The target was methionine--tRNA ligase from a bacterium of the candidate phyla, possibly just one domain of the enzyme.

Target sequence: MKPLITYDDFAKLDIRVGTVINCEEKEGSEKLLRLTVDFGEHGMRNILSGIKKWYKPSDLIGKQFVFVFNLAPRKMMGEESEGMILAAEGKKPQPLKPKSKVPPGAPIL

Starting nanobody, numbered sequentially along the chain: QVQLVESGGGLVQAEGSLRLSCLVSGDTSSLLVIGWYRQAPGKQREFVARIYKDGSIAYADSVRGRFTISKDNSKKTLYLQMGSLQPEDTAVYYCRLFAKGSYWGQGTQVTVSS

Predicted complex (target, then binder):
Amino acid sequence: MKPLITYDDFAKLDIRVGTVINCEEKEGSEKLLRLTVDFGEHGMRNILSGIKKWYKPSDLIGKQFVFVFNLAPRKMMGEESEGMILAAEGKKPQPLKPKSKVPPGAPIL
Amino acid sequence: QVQLVESGGGLVQAEGSLRLSCLVSGDTSSLLVIGWYRQAPGKQREFVARIYKDGSIAYADSVRGRFTISKDNSKKTLYLQMGSLQPEDTAVYYCRLFAKGSYWGQGTQVTVSS
């Protein structure tokens, strides 16, 4: 179990809802999908996620998920990823979704 | 296989104006969105404005009403008309295109003095 944190520690995270407007399989990868994600007034992001084994692009396009927005960009197979999709861990990862549609870029509190 | 080249940056006094250009070359057949981002010293790159494939436009709140994004398809050029410039607009401005993945230009420096 992870140690306790303060509210100020939690408040450092910028977590937002994004709308996946495009999704493609990463060339030469068994694991990565490329998500083109709309965060409204905060712009678009290119985000890579290792969920290809369980999800096809058509499962994700047009849908909203929860992302960490202020994660430092990371290179994954030579391509920069500008955030991270949040998912419940398990046999099949379950990307988190808002209960109903919200404006792209909506913050998570 | 897409190249983006920004130009038009420079030094300008507060309340001044600049027009940035971004020349697009290469295969844009799968274009989804093209737009402008900027990065001020010590800050992360942030969204400024974009044009979607269908022609719709969006702006960041910080520039709405002061900046105008446009494009000229015959010249393959994206523009950013910046008005009422303030020192906080000082940044490197980048053109960005989303297609299969995304492409960045090299950036053009805009410096707004008081």

Every verdict on binding here, like every structure, came from computation rather than measurement.

## Design 1: Phe98 and Ser102

The first design put tyrosine in place of Phe98 and arginine in place of Ser102, both in the nanobody's CDR3 loop. Phe98 had rested on the target's Thr36, Met44 and Arg45, while Ser102 grazed its Asn46.

This variant was predicted to bind far less tightly than its parent, the starting nanobody. No reliable pose emerged, so neither change could be singled out.

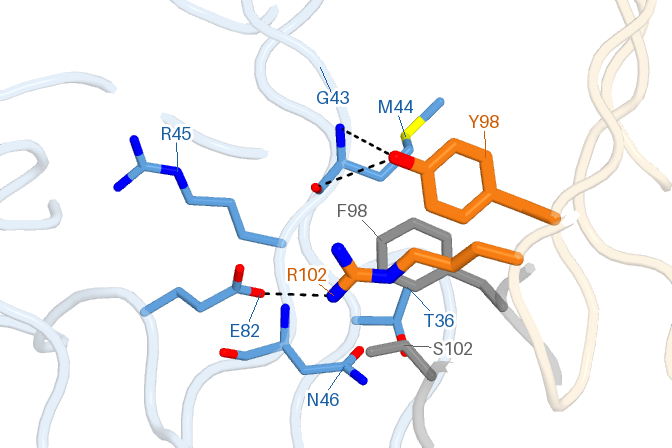
Tyrosine at 98 and arginine at 102 near the target's Thr36, Met44, Arg45 and Asn46, with old side chains gray, new ones orange and target residues blue. These views use one predicted model apiece and draw its polar contacts as dashes; the description keeps to bonds found in a majority of the models.

## Design 2: Tyr59 and Gly101

Histidine went in place of Tyr59 in CDR2, and leucine in place of Gly101 in CDR3. Tyr59 had only brushed the target's Glu41, and Gly101 its Arg34, Asn46 and Glu79.

Predicted binding was about equal to the parent's, and the parent stayed. His59 found no lasting partner and Leu101 remained peripheral. Ser102 gained a hydrogen bond to the target's Asn46 while Arg96 lost one to its Met44 backbone, possibly an even trade.

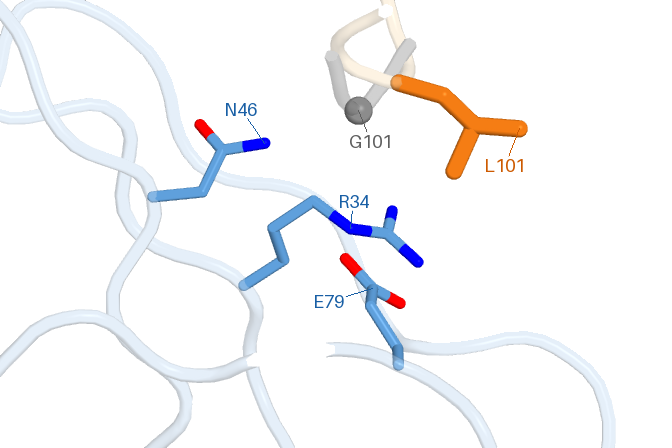
Leucine in place of Gly101, with the target's Arg34, Asn46 and Glu79.

## Design 3: Leu32 and Tyr52

This design had isoleucine in place of Leu32 in CDR1 and phenylalanine in place of Tyr52 in CDR2. Leu32 had lain against the target's Asn22 and Thr36, and Tyr52 had hydrogen-bonded to its Asp38.

With both changes in, predicted affinity rose, and this became the parent. Ile32 added the target's Ile21 to its contacts, Phe52 settled against Ile21 and Met44, and Phe98 reached Asn46. The extra nonpolar contact probably outweighed the lost hydrogen bond.

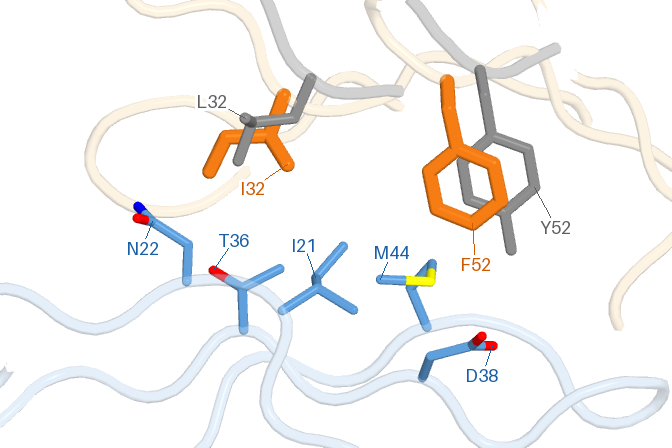
Isoleucine at 32 and phenylalanine at 52, with the target's Ile21, Asn22, Thr36, Asp38 and Met44.

## Design 4: Arg50

Next came phenylalanine in place of Arg50 in CDR2. The arginine had formed a salt bridge with the target's Asp38, hydrogen-bonded to its Gly40 backbone and leaned on Met44.

Taken alone, this change was expected to weaken binding greatly, and it was dropped. The complex had no dependable pose. An aromatic ring can supply neither the charge nor the hydrogen bond, which likely explains the loss.

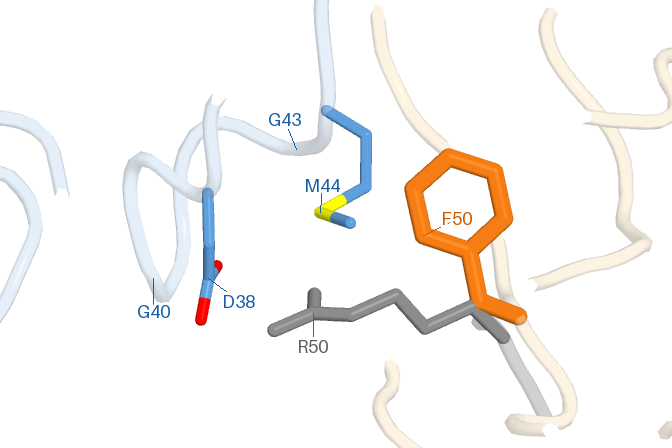
Phenylalanine in place of Arg50, with the target's Asp38, Gly40 and Met44.

## Design 5: Phe52 and Gly101

Lysine went in place of Phe52, which had covered the target's Ile21 and Met44, and arginine in place of the marginal Gly101.

Predicted binding was better than the parent's, and both changes were carried forward. Lys52 joined Arg50 in pairing with the target's Asp38. Arg101 lay against the target's Arg34 despite their like charges. The nanobody's Arg64 also gained a salt bridge to Glu41, and its Lys100 a backbone hydrogen bond to Arg34. Better charge pairing was a plausible cause, though neither change was tested separately.

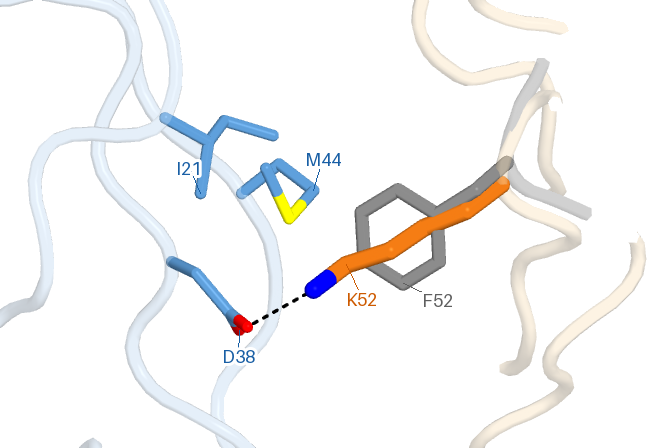
Lysine in place of Phe52, with the target's Ile21, Asp38 and Met44.

## Design 6: Tyr59 and Lys100

Histidine in place of Tyr59 returned, now with arginine in place of Lys100 in CDR3. Tyr59 had skimmed the target's Glu41, while Lys100 touched its Glu24 and bonded through the backbone to its Arg34.

Computed affinity held, so the parent remained. His59 stayed peripheral, and Arg100 kept the old contacts while adding a salt bridge to Glu24. Arg101, however, came near the target's Lys26, and that repulsion may have offset any gain.

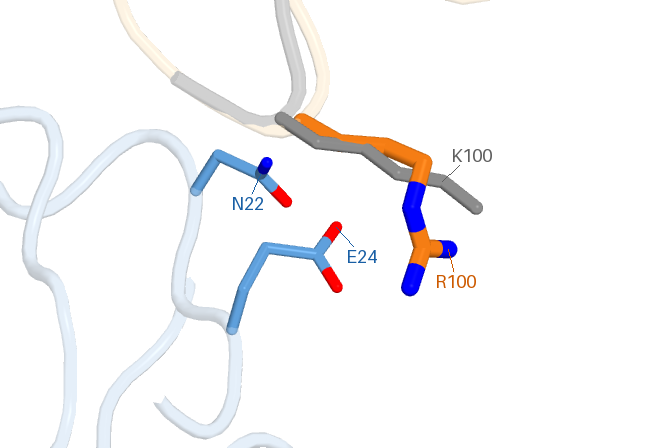
Arginine in place of Lys100, with the target's Asn22 and Glu24.

## Design 7: Arg50 and Lys52

Here isoleucine stood in place of Arg50 and histidine in place of Lys52. Both old residues had formed salt bridges with the target's Asp38.

The variant was predicted to bind less tightly than the parent and was set aside. Ile50 rested on the target's Met44, but His52 made no persistent contact. A new salt bridge joined the nanobody's Arg45 to the target's Glu80, while the Arg64–Glu41 bridge and the Ile32–Ile21 contact disappeared. Depriving Asp38 of both positive partners was the likeliest cost.

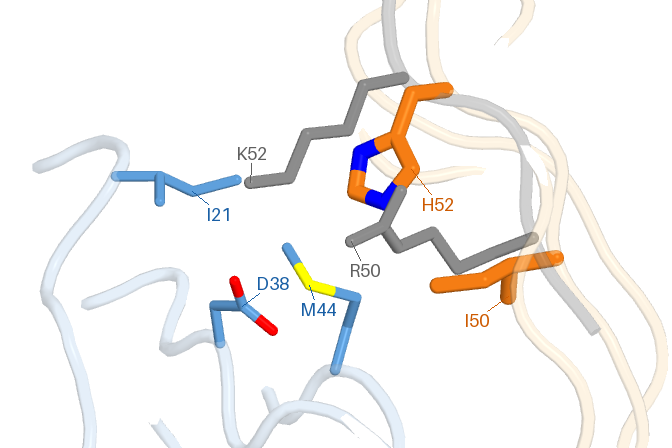
Isoleucine at 50 and histidine at 52, with the target's Ile21, Asp38 and Met44.

## Design 8: Tyr59 and Phe98

Arginine went in place of Tyr59, at the fringe near the target's Glu41, and lysine in place of Phe98, which had sat on its Thr36, Met44 and Arg45.

Predicted binding was far worse than the parent's, with no trustworthy pose, and neither change was kept. Lysine would put a positive charge beside the target's Arg45 where a nonpolar ring had been, although Arg59 may have contributed too.

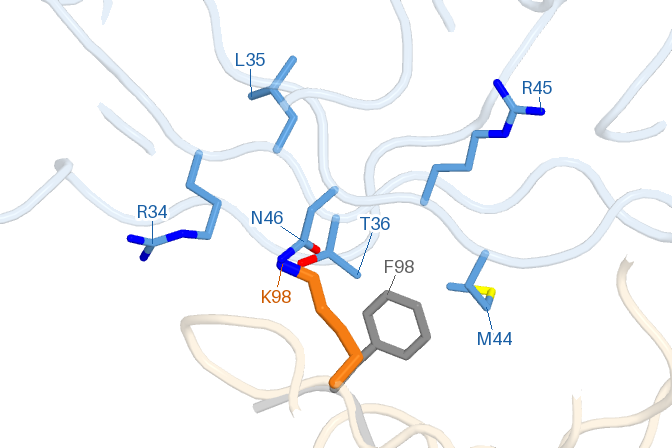
Lysine in place of Phe98, with the variant laid onto the parent's pose, near the target's Thr36, Met44 and Arg45.

## Design 9: Ser102

The only change was threonine in place of Ser102, which had lightly touched the target's Asn46.

With threonine in, predicted affinity was about the same, and serine stayed. Thr102 made fuller contact with Asn46, so there seemed to be room for a methyl group but little reward for it.

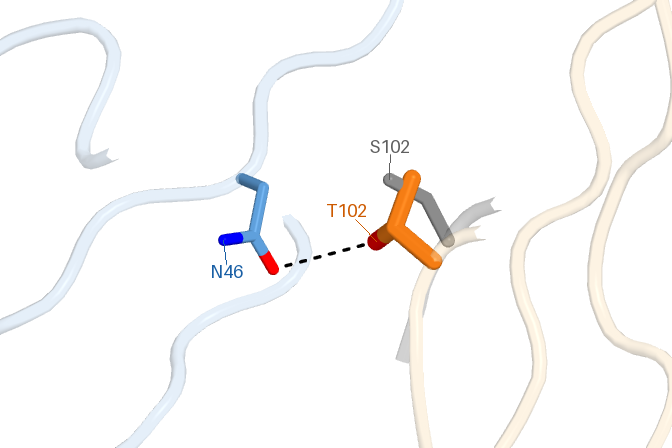
Threonine in place of Ser102, with the target's Asn46.

## Design 10: Phe98 and Arg101

This design used tryptophan in place of Phe98 and tyrosine in place of Arg101. Phe98 had spanned the target's Thr36, Met44 and Arg45, and Arg101 had lain along its Arg34.

The pair was expected to loosen binding and was not kept. Trp98 retained Thr36 and Met44 but lost Arg45. Tyr101 stayed on Arg34 and hydrogen-bonded to the target's Glu27, which also gained a salt bridge from Lys100. The larger ring at 98 may have fitted less well, but these mostly favorable contacts did not clearly explain the decline.

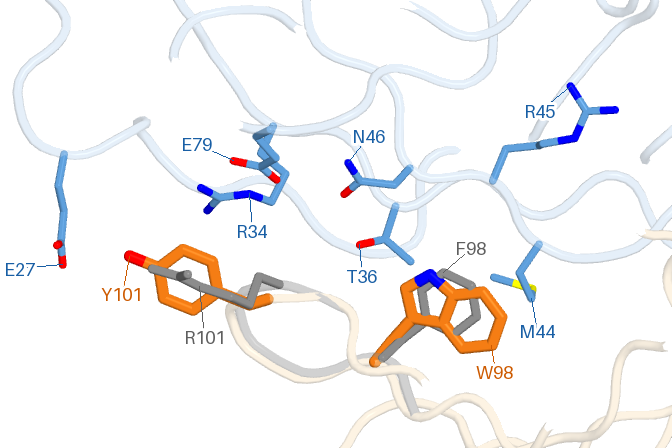
Tryptophan at 98 and tyrosine at 101, with the target's Glu27, Arg34, Thr36, Met44 and Arg45.

## Design 11: Val33 and Lys52

Alanine went in place of Val33 in CDR1 and threonine in place of Lys52. Val33 had touched the target's Met44, and Lys52 had paired with its Asp38.

Predicted binding matched the parent's, so the parent stood. Thr52 had no stable partner, while Ala33 still touched Met44. Arg50 now also lay against Met44, and Ser102 gained a backbone hydrogen bond to the target's Asn46. These gains may have balanced the lost salt bridge.

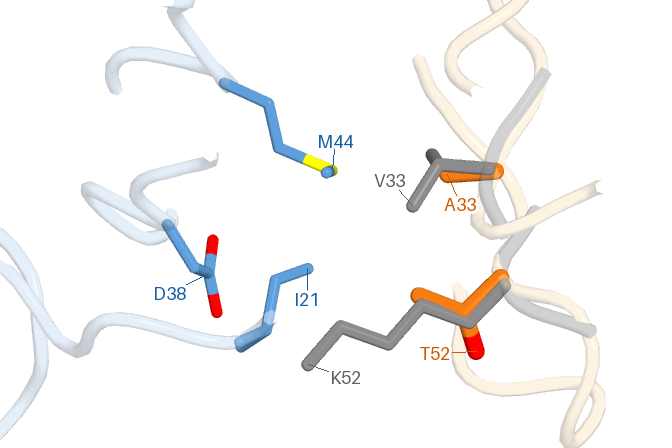
Alanine at 33 and threonine at 52, with the target's Ile21, Asp38 and Met44.

## Design 12: Arg101 and Ser102

Next were methionine in place of Arg101, the neighbor of the target's Arg34, and lysine in place of Ser102, at the edge of its Asn46.

With these changes, predicted affinity fell sharply, no convincing pose formed, and both were discarded. Leucine and tyrosine at 101 had each allowed a pose, so suspicion fell more on the long, charged side chain at 102.

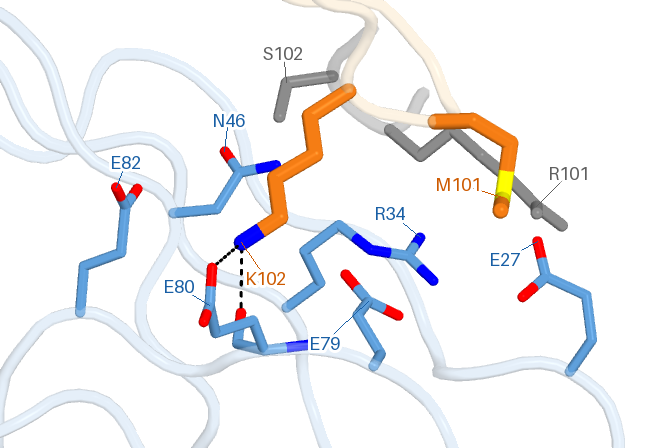
Methionine at 101 and lysine at 102, with the target's Arg34, Asn46, Glu79 and Glu82.

## Design 13: Ile32 and Phe98

Lysine went in place of Ile32, which had nestled against the target's Ile21 and Asn22, and isoleucine in place of Phe98, on its Thr36, Met44 and Arg45.

This variant was modelled as a weaker binder than the parent and was dropped. The nanobody shifted, bringing Ile98 onto Ile21 and Asn22, while Lys32 only grazed the target's Ile21 and Ile61. In the framework, Tyr37 lost its hydrogen bond to the Met44 backbone, and Phe47 left the target's Glu41 and His42. Both now leaned on Met44. Altering two nonpolar anchors together probably unseated the original fit.

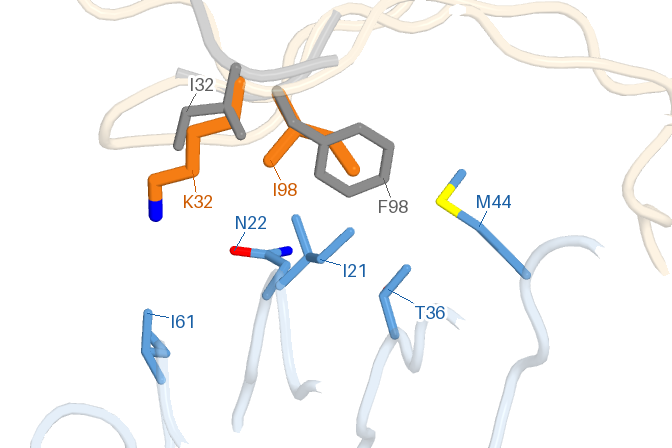
Lysine at 32 and isoleucine at 98, with the old binder laid onto the new pose, near the target's Ile21, Asn22, Thr36, Met44 and Ile61.

## Design 14: Phe98 and Ser102

This design had leucine in place of Phe98, over the target's Thr36, Met44 and Arg45, and tyrosine in place of Ser102, beside its Asn46.

Predicted binding was much poorer than the parent's, which remained in place. Without a credible pose, the lost ring at 98 and the added bulk at 102 were both possible causes.

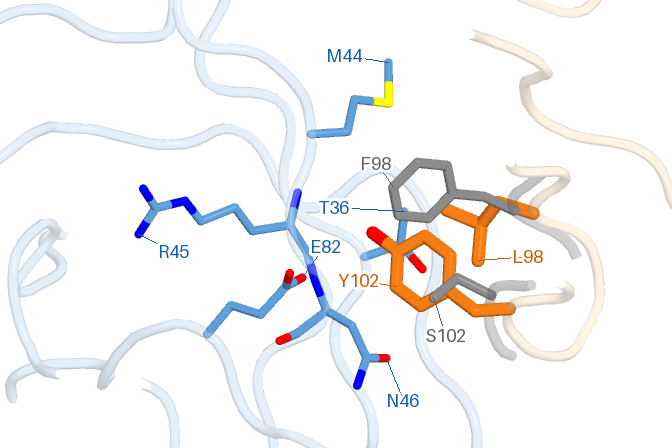
Leucine at 98 and tyrosine at 102, with the target's Thr36, Met44, Arg45 and Asn46.

## Design 15: Ile32 and Arg96

Leucine went back in place of Ile32, alongside isoleucine in place of Arg96 in CDR3. Ile32 had contacted the target's Ile21 and Asn22, and Arg96 had formed a salt bridge with its Glu82.

Computed affinity dropped steeply, and neither change survived. Leu32 held only Asn22, and Ile96 had no consistent contact, though the nanobody's Arg45 picked up the target's Glu80. Since the starting design had tolerated leucine at 32, the missing Glu82 bridge probably mattered more.

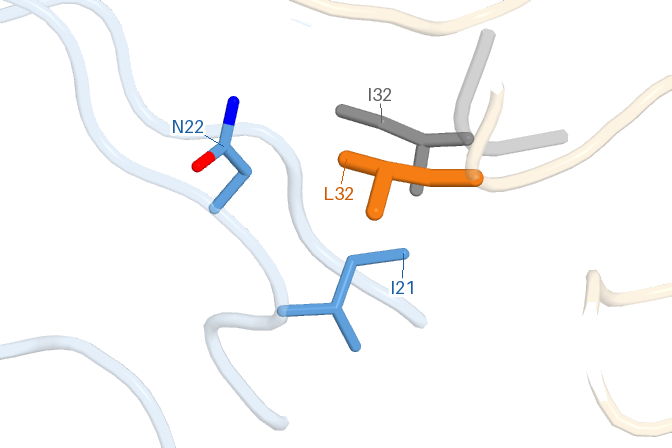
Leucine in place of Ile32, with the target's Ile21 and Asn22.

## Design 16: Arg96

Histidine in place of Arg96, the partner of the target's Glu82, was tested by itself.

The variant was predicted to bind far less tightly than the parent, had no reliable pose, and was dropped. Histidine is shorter than arginine and mostly uncharged, so it likely could not sustain the salt bridge.

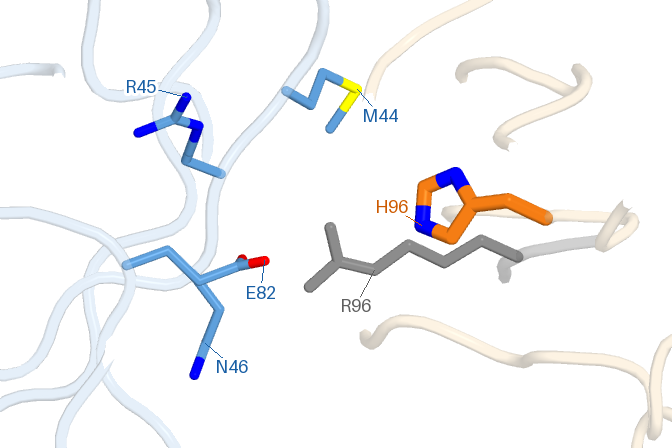
Histidine in place of Arg96, with the target's Met44 and Glu82.

## Design 17: Val33

Alanine in place of Val33, against the target's Met44, now appeared on its own.

Predicted binding was better than the parent's, and this became the new parent. Ala33 kept its contact, Arg50 again settled on Met44, and Ser102 again bonded through its backbone to the target's Asn46. The smaller side chain may have let its neighbors seat more closely. The result also suggested that threonine at 52 had cancelled this benefit in design 11.

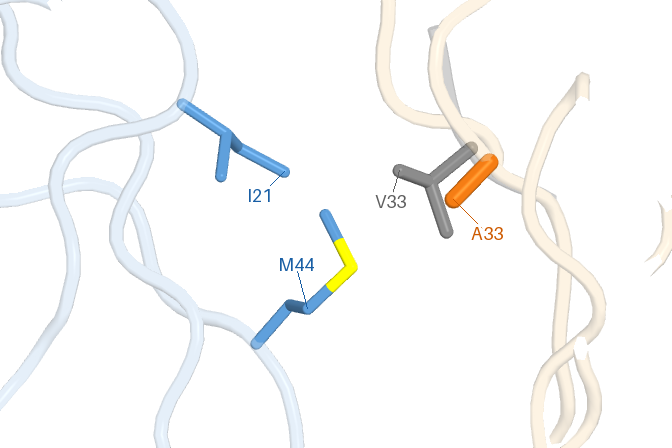
Alanine in place of Val33, with the target's Ile21 and Met44.

## Design 18: Phe98 and Ser102

Valine went in place of Phe98 and aspartate in place of Ser102. In this parent, Phe98 lay on the target's Met44, Arg45 and Asn46, and Ser102 hydrogen-bonded to Asn46 through both backbone and side chain.

With the pair in, predicted affinity fell a long way, and the parent stayed. Val98 only brushed the target's Thr36 and Met44, Asp102 bonded to Asn46 without the backbone link, and Arg101 left the target's Arg34. Valine was probably too small to replace the ring, though aspartate may have shared the blame.

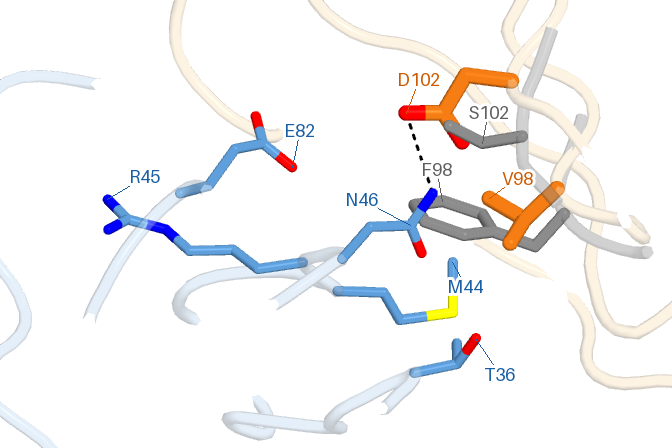
Valine at 98 and aspartate at 102, with the target's Thr36, Met44, Arg45 and Asn46.

## What this target wants

Design 17 was the best overall, with a confidently modelled interface and far better predicted binding than the start. It carried isoleucine in place of Leu32, alanine in place of Val33, lysine in place of Tyr52 and arginine in place of Gly101.

Final sequence: QVQLVESGGGLVQAEGSLRLSCLVSGDTSSLIAIGWYRQAPGKQREFVARIKKDGSIAYADSVRGRFTISKDNSKKTLYLQMGSLQPEDTAVYYCRLFAKRSYWGQGTQVTVSS

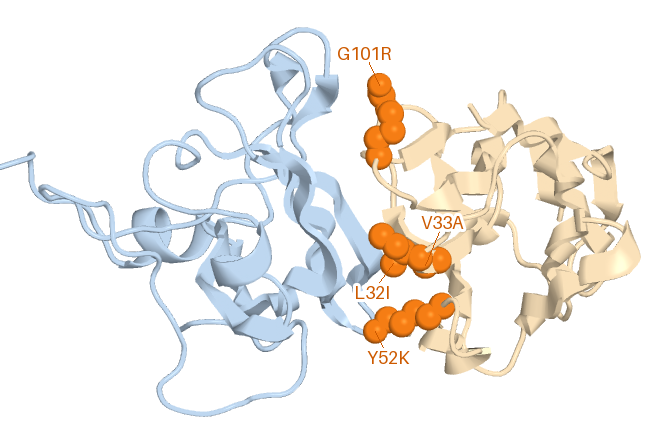
The whole final complex, with the target pale blue, the nanobody pale orange and side chains that differ from the start as orange spheres.

The predictions favored long, positive side chains facing the target's acidic residues: Arg50 and Lys52 at Asp38, Arg96 at Glu82, and Arg64 at Glu41. The evidence was strongest for Arg50 and Arg96, where a single replacement was enough to lose the pose.

Around the target's Met44, they favored a small alanine at 33 and phenylalanine at 98. Every design that replaced Phe98 fared worse, though each also carried a second change. Isoleucine at 32 suited the target's Ile21 and Asn22. In the framework, Tyr37 bonded to the Met44 backbone and Phe47 covered Glu41 to Gly43, but neither was varied.

Beside the target's Asn46, position 102 did best with a small hydroxyl side chain, serine or threonine. Positions 59, 100 and 101 looked more forgiving. On these predictions, a designer should avoid removing the charge at 50 or 96, replacing the phenylalanine at 98, or putting bulk or charge at 102.